# Substitutions in a minibinder against a C39 peptidase domain

The surface covered by this binder combines exposed β-strands, hydrophobic side chains from neighbouring helices and a methionine-bearing loop, with charged residues scattered among them. It belongs to a cysteine peptidase family C39 domain-containing protein from Morganellaceae.

Target sequence: MKDNNSLFDFIPDLFFRKKINIIYQESIADCGLACISMILCYYGCDTTLKELKGNNNFDSRGLRLKDLLEISENNKLNTNVYSLDVDEINLLKKPCILHWDMNHFVILEKVNKNKFFILDPEKGERILSINEISKHFTGVAIELTPTPEFKKRSSFNKKQLN

Starting minibinder, 81 residues: MKNIREIPKDWEIVLVFDENGNLIGPYALKPEDSKEIEFSDEELKEIAELIEKRYKEKGLDKEDVFLVEIGGEIYPAIKIN

Folding the sequences together gives this model.
């Protein structure tokens, strides 16, 4: 019988894994939007990068944190911004957005036994060590959760229409 | 209950650097505690170039770099929100 927390972490991942389909940025300016799109899809609102951009003209250097929060909240996600040391990352509700380097954003999908599962809109899926995280993580993270006004739009609902 | 430090959304968030362009950490500042410190355009341009090179950042202007006082010491910083 498996009864320790690390084994339960592995077992849920093997049996009940909720997939996050990575969404790649289309330019260096789109990493924040791609992260928001992945979070929306995780919670059941399938949203493309194009839909999230709309007709907006964003800064060529990418979203500022304020812009990321505003777009997320316009899509009915609560946001909370935290400052933390890298050894505190396990306290974050996952998936979450990490501020990365100077103006890049990535998703922290999960952490298992000090392996950090990163979805990077530029580089793809990565499994990183804490030392590798510390080279890039600026110490600023964003938790995103659905508000009561959040509305799902999933692939399952599309099948039911057929 | 979380023990990590939540940042109020109306506060400024700055990345603070040492003289060699290394990131020291994020700091959160109340809007009323933000102060501009006089600076040399040339010194700030040199620091901006060090940060661009070290972090492969593009398009960082000297106007994006401030001097902030933290604990009686003066540091270059970049606002990220």
């Amino acid at each position: 019988m498996k009864d320790n927390n690390s084994l339960f972490d592995f077992i849920p991942d093997l049996f009940f894994r909720k997939k996050i389909n990575i969404i790649y940025q289309e330019s260096i300016a789109d990493c924040g939007l791609a992260c928001i799109s992945m979070i929306l899809c995780y919670y059941g609102c399938d949203t493309t990068l194009k839909e999230l951009k709309g007709n907006n003209n964003f800064d060529s250097r990418g979203l500022r944190l304020k812009d990321l929060l505003e777009i997320s909240e316009n899509n009915k996600l609560n946001t909370n911004v935290y400052s933390l040391d890298v050894d505190e990352i396990n306290l974050l509700k996952k998936p979450c957005i990490l501020h990365w380097d100077m103006n890049h954003f990535v998703i922290l999908e999960k952490v298992n036994k000090n392996k950090f599962f990163i979805l990077d809109p530029e580089k793809g899926e990565r499994i990183l060590s804490i030392n590798e995280i510390s080279k890039h993580f600026t110490g600023v993270a964003i938790e995103l959760t659905p508000t009561p006004e959040f509305k799902k739009r999933s692939s399952f609902n599309k099948k039911q229409l057929n | 209950m979380k023990n990590i430090r939540e940042i109020p959304k109306d506060w400024e968030i700055v990345l603070v650097f040492d003289e060699n362009g290394n990131l020291i950490g994020p700091y959160a500042l109340k809007p009323e505690d933000s102060k501009e410190i006089e600076f040399s355009d040339e010194e700030l341009k040199e620091i901006a170039e060090l940060i661009e090179k070290r972090y492969k950042e593009k398009g960082l202007d000297k106007e994006d770099v401030f001097l902030v006082e933290i604990g009686g010491e003066i540091y270059p910083a970049i606002k990220i929100n």

All structures and binding changes described here are computational predictions, not experimental observations. Each candidate carries substitutions in the binder and is compared with the working design, the best one so far.

## p.Lys9Glu and p.Tyr55Phe

With p.Lys9Glu and p.Tyr55Phe, predicted affinity decreases. The binder's loop residue Lys9 normally forms a salt bridge with target Glu73 and hydrogen-bonds to target Thr79, while its helical Tyr55 rests against target Met102. Glutamate could repel Glu73, but the candidate cannot be placed reliably, and losing the tyrosine hydroxyl may also matter. The starting design is retained.

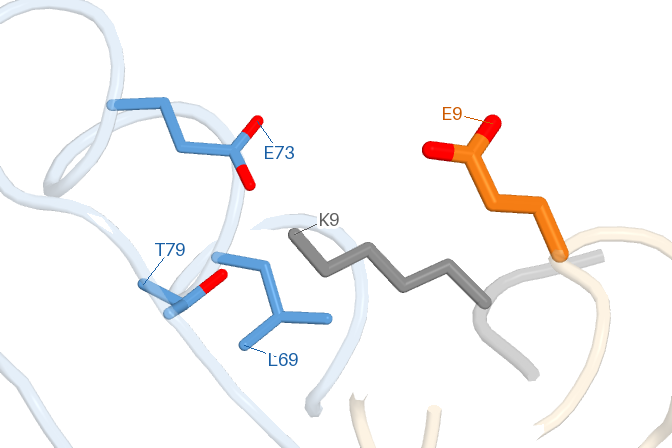
The p.Lys9Glu variant is laid onto the earlier pose near target Leu69, Glu73 and Thr79, with the old side chain gray, the new one orange and target residues blue. Only one of the repeated predictions is pictured each time, with dashes for its possible hydrogen bonds; a bond that most other predictions lack is treated as absent in the text.

## p.Ile4Val and p.Ile80Val

The modelled interface deteriorates when p.Ile4Val and p.Ile80Val each trim a carbon from a loop side chain. Binder Val4 still meets target Tyr82, Leu84, Glu88 and Leu91. Binder Val80 keeps its backbone hydrogen bond to target Leu65, but packs against that leucine instead of target Val140. The shorter side chains may fill their sites less completely, and neither is kept.

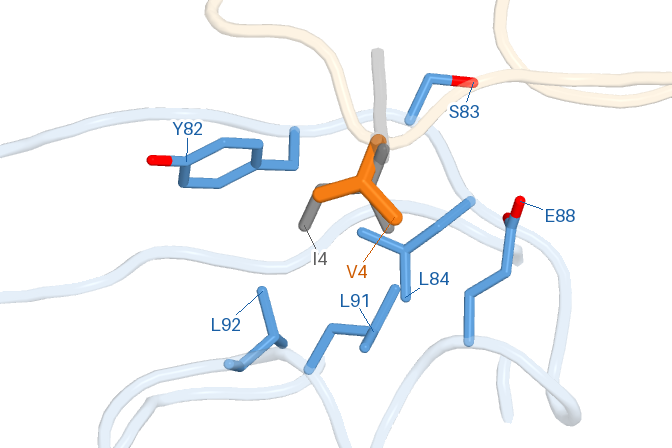
The p.Ile4Val site is shown with target Tyr82, Leu84, Glu88 and Leu91.

## p.Lys2Arg and p.Phe17Glu

Combining p.Lys2Arg with p.Phe17Glu sharply decreases predicted affinity. Arginine preserves the charge that pairs binder Lys2 with target Glu143. Glutamate, however, replaces a ring on the binder's first strand that lies against target Met102. Charge at this nonpolar contact is the likelier cause, although no dependable pose emerges to confirm it. The pair is discarded.

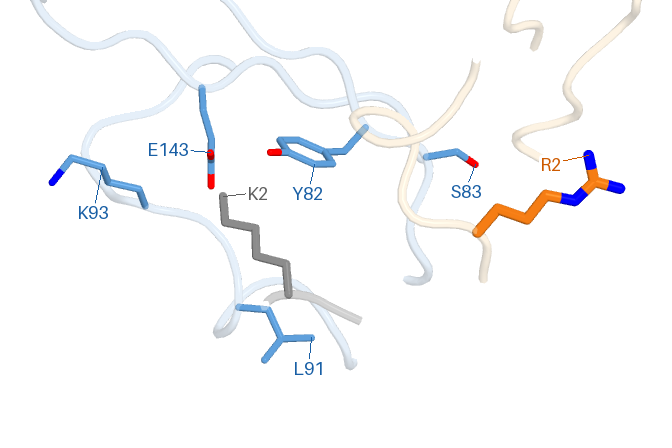
The p.Lys2Arg variant is laid onto the earlier pose near target Leu91, Lys93 and Glu143.

## p.Ser34Leu and p.Glu63Asp

The candidate bearing p.Ser34Leu and p.Glu63Asp shows a large increase in predicted affinity. Neither loop position touches the target steadily, before or after. Elsewhere, binder Lys58 gains packing against target Asp101 and hydrogen bonds to the target backbone at Met102 and Lys135. An indirect adjustment of the loop is plausible, but cannot be assigned to either substitution. Both enter the working design.

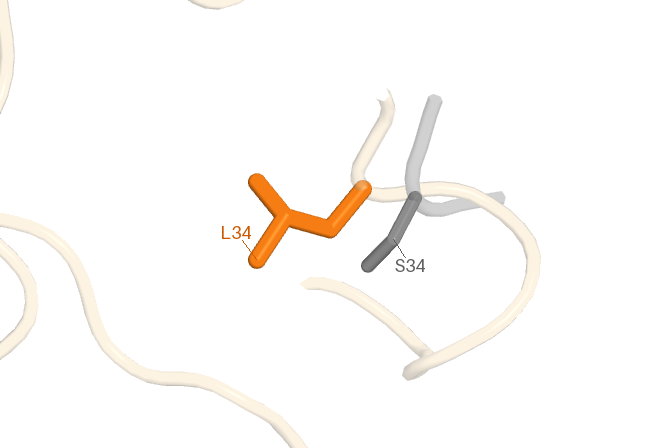
The p.Ser34Leu site has no target residue close enough to be drawn.

## p.Leu23Tyr and p.Glu57Ala

After p.Leu23Tyr and p.Glu57Ala, both in loops, the modelled interface improves. Binder Leu23 packs only against target Thr138; tyrosine also hydrogen-bonds to that residue's backbone and reaches target Met102. Binder Glu57 has no steady contact by this stage, whereas alanine touches Met102. Meanwhile, binder Lys58 exchanges its recent contacts for a hydrogen bond to target Asn103 and a salt bridge with target Glu122. Fuller nonpolar cover of the methionine probably contributes, and both substitutions are carried forward.

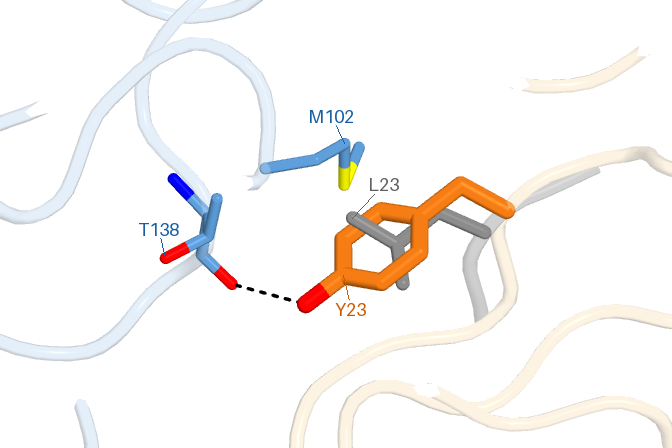
The p.Leu23Tyr site appears beside target Met102 and Thr138.

## p.Glu6Pro and p.Phe17Arg

Predicted affinity decreases greatly with p.Glu6Pro and p.Phe17Arg. Binder Pro6 retains contact with target Tyr82 and adds target Asn80, but the adjacent binder Arg5 loses its backbone hydrogen bond to target Ser83. Binder Arg17 only grazes target Met102, and binder Ala57 loses contact with it. Proline's restricted backbone and poorer methionine packing could both be responsible. The working design stands.

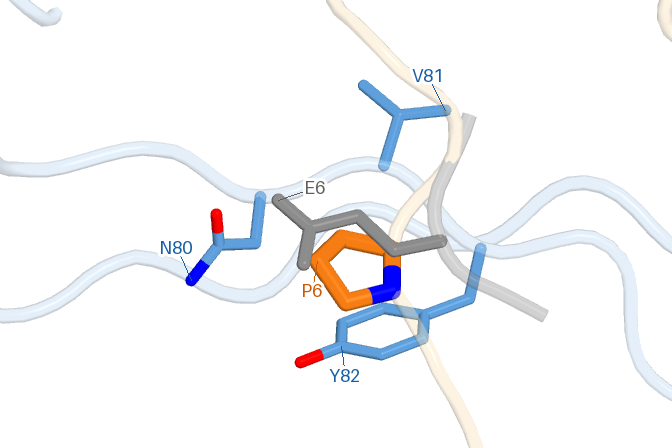
The p.Glu6Pro site is shown with target Asn80, Val81 and Tyr82.

## p.Leu15Thr and p.Ile80Leu

Introducing p.Leu15Thr and p.Ile80Leu makes the modelled interface deteriorate severely. In the working design, strand residue Leu15 contacts target Met102 and Thr138, while binder Ile80 fits against target His99 and Val140. Threonine is smaller and more polar than leucine, and leucine branches differently from isoleucine. Either change might disrupt packing, but the new pose is too uncertain to tell. Neither is adopted.

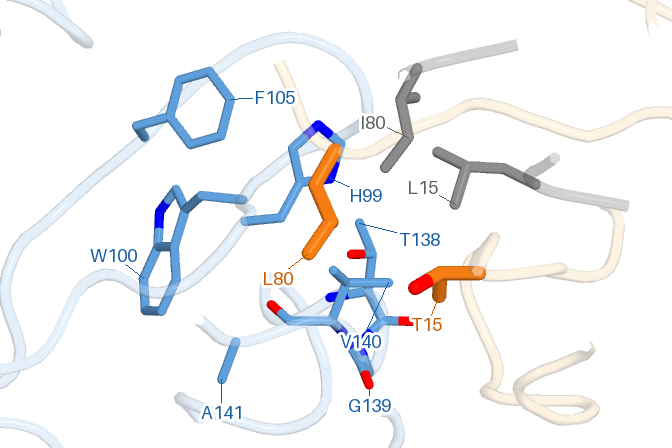
The p.Ile80Leu and p.Leu15Thr variant is laid onto the earlier pose near target His99, Thr138 and Val140.

## p.Tyr23Gln and p.Asn81Asp

Together, p.Tyr23Gln and p.Asn81Asp decrease predicted affinity. Binder Gln23 preserves the hydrogen bond to target Thr138 but loses the ring's packing there and on target Met102, suggesting that the bond alone is insufficient. At the binder's C terminus, Asn81 rests against target Leu65 and Lys66, which aspartate merely brushes. The candidate is set aside.

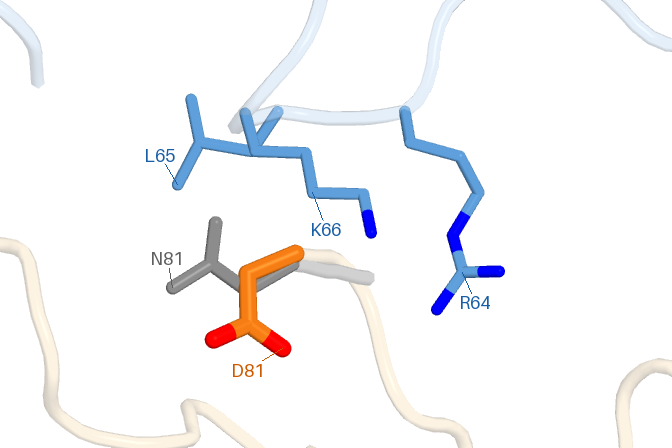
The p.Asn81Asp site appears with target Arg64, Leu65 and Lys66.

## p.Lys2His and p.Ile7Tyr

The modelled interface deteriorates with p.Lys2His and p.Ile7Tyr. Binder Lys2 now lies against target Glu88, which the shorter histidine scarcely reaches. Binder Tyr7 keeps the backbone pairing with target Val81 and adds a hydrogen bond to target Ser83, but loses isoleucine's contact with target Tyr82. The added bond apparently fails to offset the lost packing, and both substitutions are dropped.

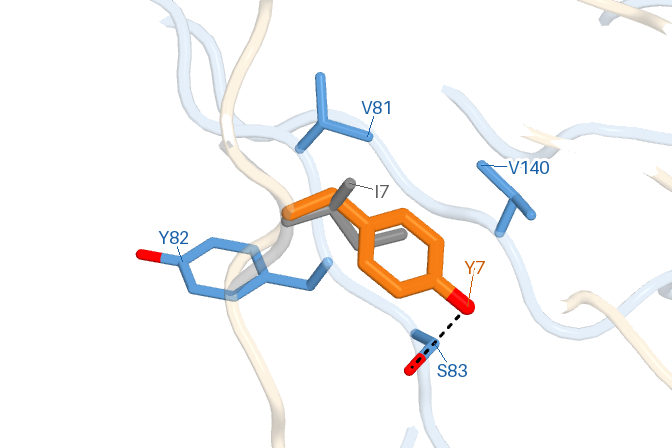
The p.Ile7Tyr site is shown with target Val81, Tyr82, Ser83 and Val140.

## p.Leu15Val and p.Phe17Ala

For p.Leu15Val with p.Phe17Ala, the decrease in predicted affinity is large. Both strand positions originally contact target Met102, and both remain nonpolar while shrinking. No reliable pose is obtained, but the result suggests that this patch needs side-chain volume as well as hydrophobicity. The working design is unchanged.

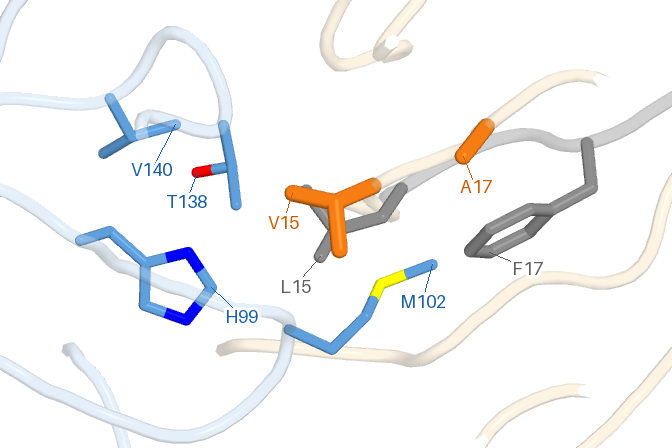
The p.Leu15Val and p.Phe17Ala sites appear with target His99, Met102, Thr138 and Val140.

## p.Tyr55Trp and p.Asp64Gln

Predicted affinity stays about level with p.Tyr55Trp and p.Asp64Gln. Binder Trp55 covers target Met102, as tyrosine does. In the loop, binder Gln64 gives up aspartate's salt bridge with target Arg61 and leans against target Arg64. New contacts from binder Gly59, Leu60 and Asp61 with target Asn103 or Arg61 may compensate. The pair is not carried forward.

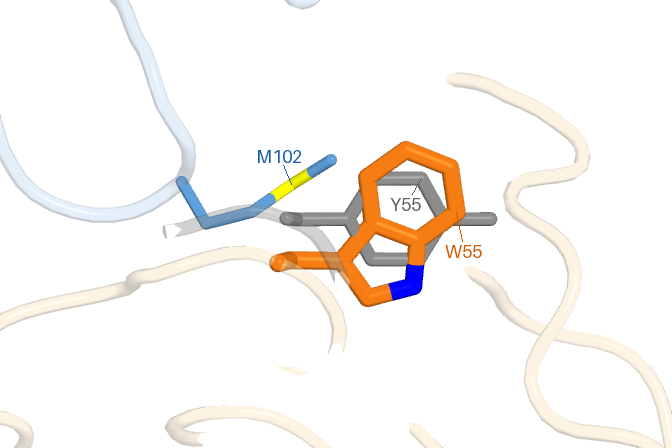
The p.Tyr55Trp site is shown beside target Met102.

## p.Glu12Ile and p.Ile13Leu

The substitutions p.Glu12Ile and p.Ile13Leu leave predicted affinity essentially unchanged. Binder position 12 loses a glancing contact with target Lys66. Binder position 13 trades light touches on target Leu65, Val81 and Val140 for firmer contact with Val140 alone. These strand positions seem peripheral, and the working design remains.

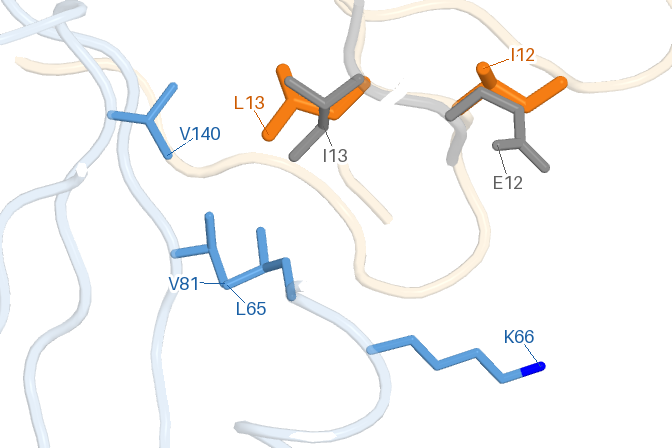
The p.Ile13Leu and p.Glu12Ile sites appear with target Leu65, Lys66, Val81 and Val140.

## p.Trp11Tyr and p.Asn81Ile

When p.Trp11Tyr accompanies p.Asn81Ile, predicted affinity decreases. Binder loop position 11 has no steady target contact in either form. Binder Ile81 meets target Arg64 in place of Leu65 and Lys66, and binder Leu15 loses contact with target Thr138. A displaced terminus could explain the result, as could an internal effect of removing tryptophan. Neither substitution is retained.

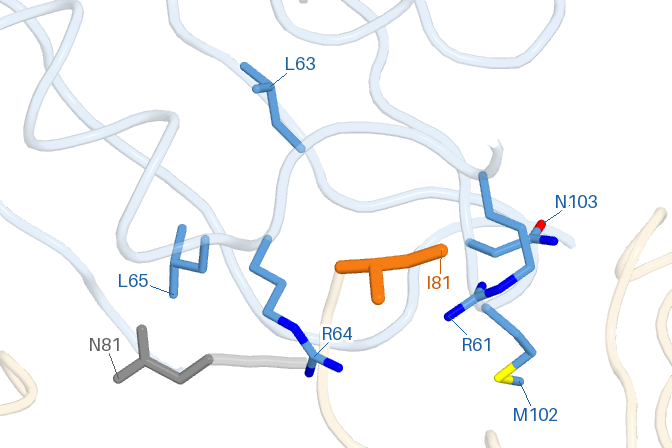
The p.Asn81Ile site is shown near target Arg61, Arg64 and Leu65, with the old binder laid onto the new pose.

## p.Tyr23Thr and p.Asn81His

With p.Tyr23Thr and p.Asn81His, the modelled interface deteriorates greatly. Binder Thr23 keeps none of tyrosine's contacts with target Met102 and Thr138. Binder His81 shifts to target Arg64 and makes a backbone hydrogen bond to target His99, while binder Ile80 separates from target Val140. Threonine is probably too short to replace the ring, though the altered terminus may share responsibility. The candidate is rejected.

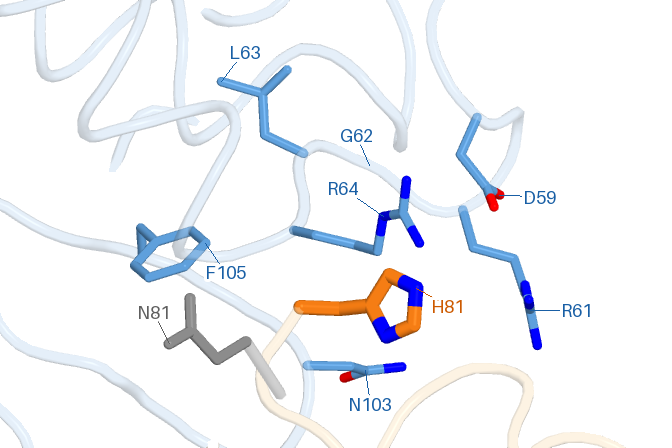
The p.Asn81His site is shown near target Arg61, Arg64 and Asn103, with the old binder laid onto the new pose.

## p.Val16Ile and p.Phe66Ile

Predicted affinity increases with p.Val16Ile and p.Phe66Ile. These positions, on the binder's first and third strands, have no steady target contact before or after, so their effect is presumably indirect. Binder Gly59 gains a backbone hydrogen bond to target Asn103, binder Asp61 meets target Arg61, and binder Asp64 moves its salt bridge from target Arg61 to target Arg64. Internal repacking may reposition this loop. Both substitutions are kept.

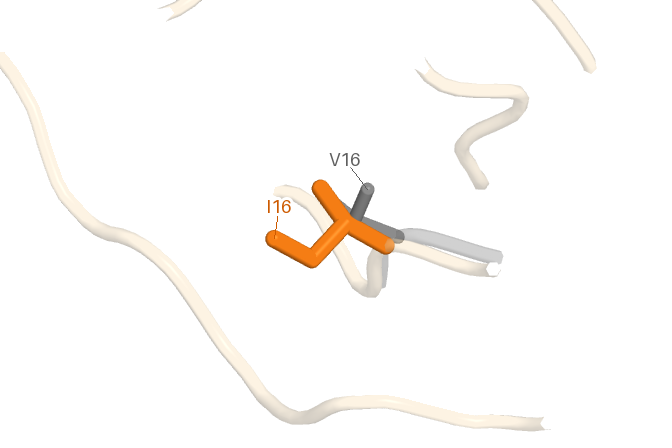
The p.Val16Ile site has no target residue near enough to be drawn.

## The resulting design

This last candidate is the best overall, with much higher predicted affinity than the start. It carries p.Val16Ile, p.Leu23Tyr, p.Ser34Leu, p.Glu57Ala, p.Glu63Asp and p.Phe66Ile.

Final sequence: MKNIREIPKDWEIVLIFDENGNYIGPYALKPEDLKEIEFSDEELKEIAELIEKRYKAKGLDKDDVILVEIGGEIYPAIKIN

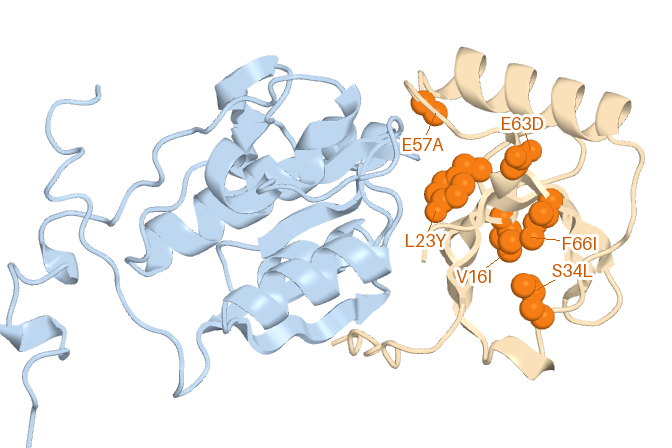
The whole final complex shows the target in pale blue and the binder in pale orange, with side chains that differ from the start as orange spheres.

## What this target wants from a binder

The predictions favor a nonpolar enclosure around target Met102, built from binder Leu15, Phe17, Tyr23, Tyr55, Ala57 and Ile78. Tyrosine suits position 23 by combining ring packing with a hydrogen bond to target Thr138, while position 55 appears to tolerate tryptophan.

Along target Val81 to Ser83, they favor backbone pairing through binder Arg5 and Ile7, supported by isoleucine packing at binder positions 4 and 7 and by binder Lys9 opposite target Glu73. At the other terminus, binder Ile80 and Asn81 hydrogen-bond to the target backbone at Leu65 and Lys66. The binder's charged loop places Lys58 opposite target Glu122, and its aspartates at 61 and 64 opposite target Arg61 and Arg64. Substitutions outside the interface may help arrange that loop.

Because substitutions come in pairs, individual preferences remain inferences. With that caution, the predictions argue against small or polar residues at binder positions 15 and 17, removing the ring at 23, reversing the charge at 9, placing proline at 6, and replacing Ile80 or Asn81.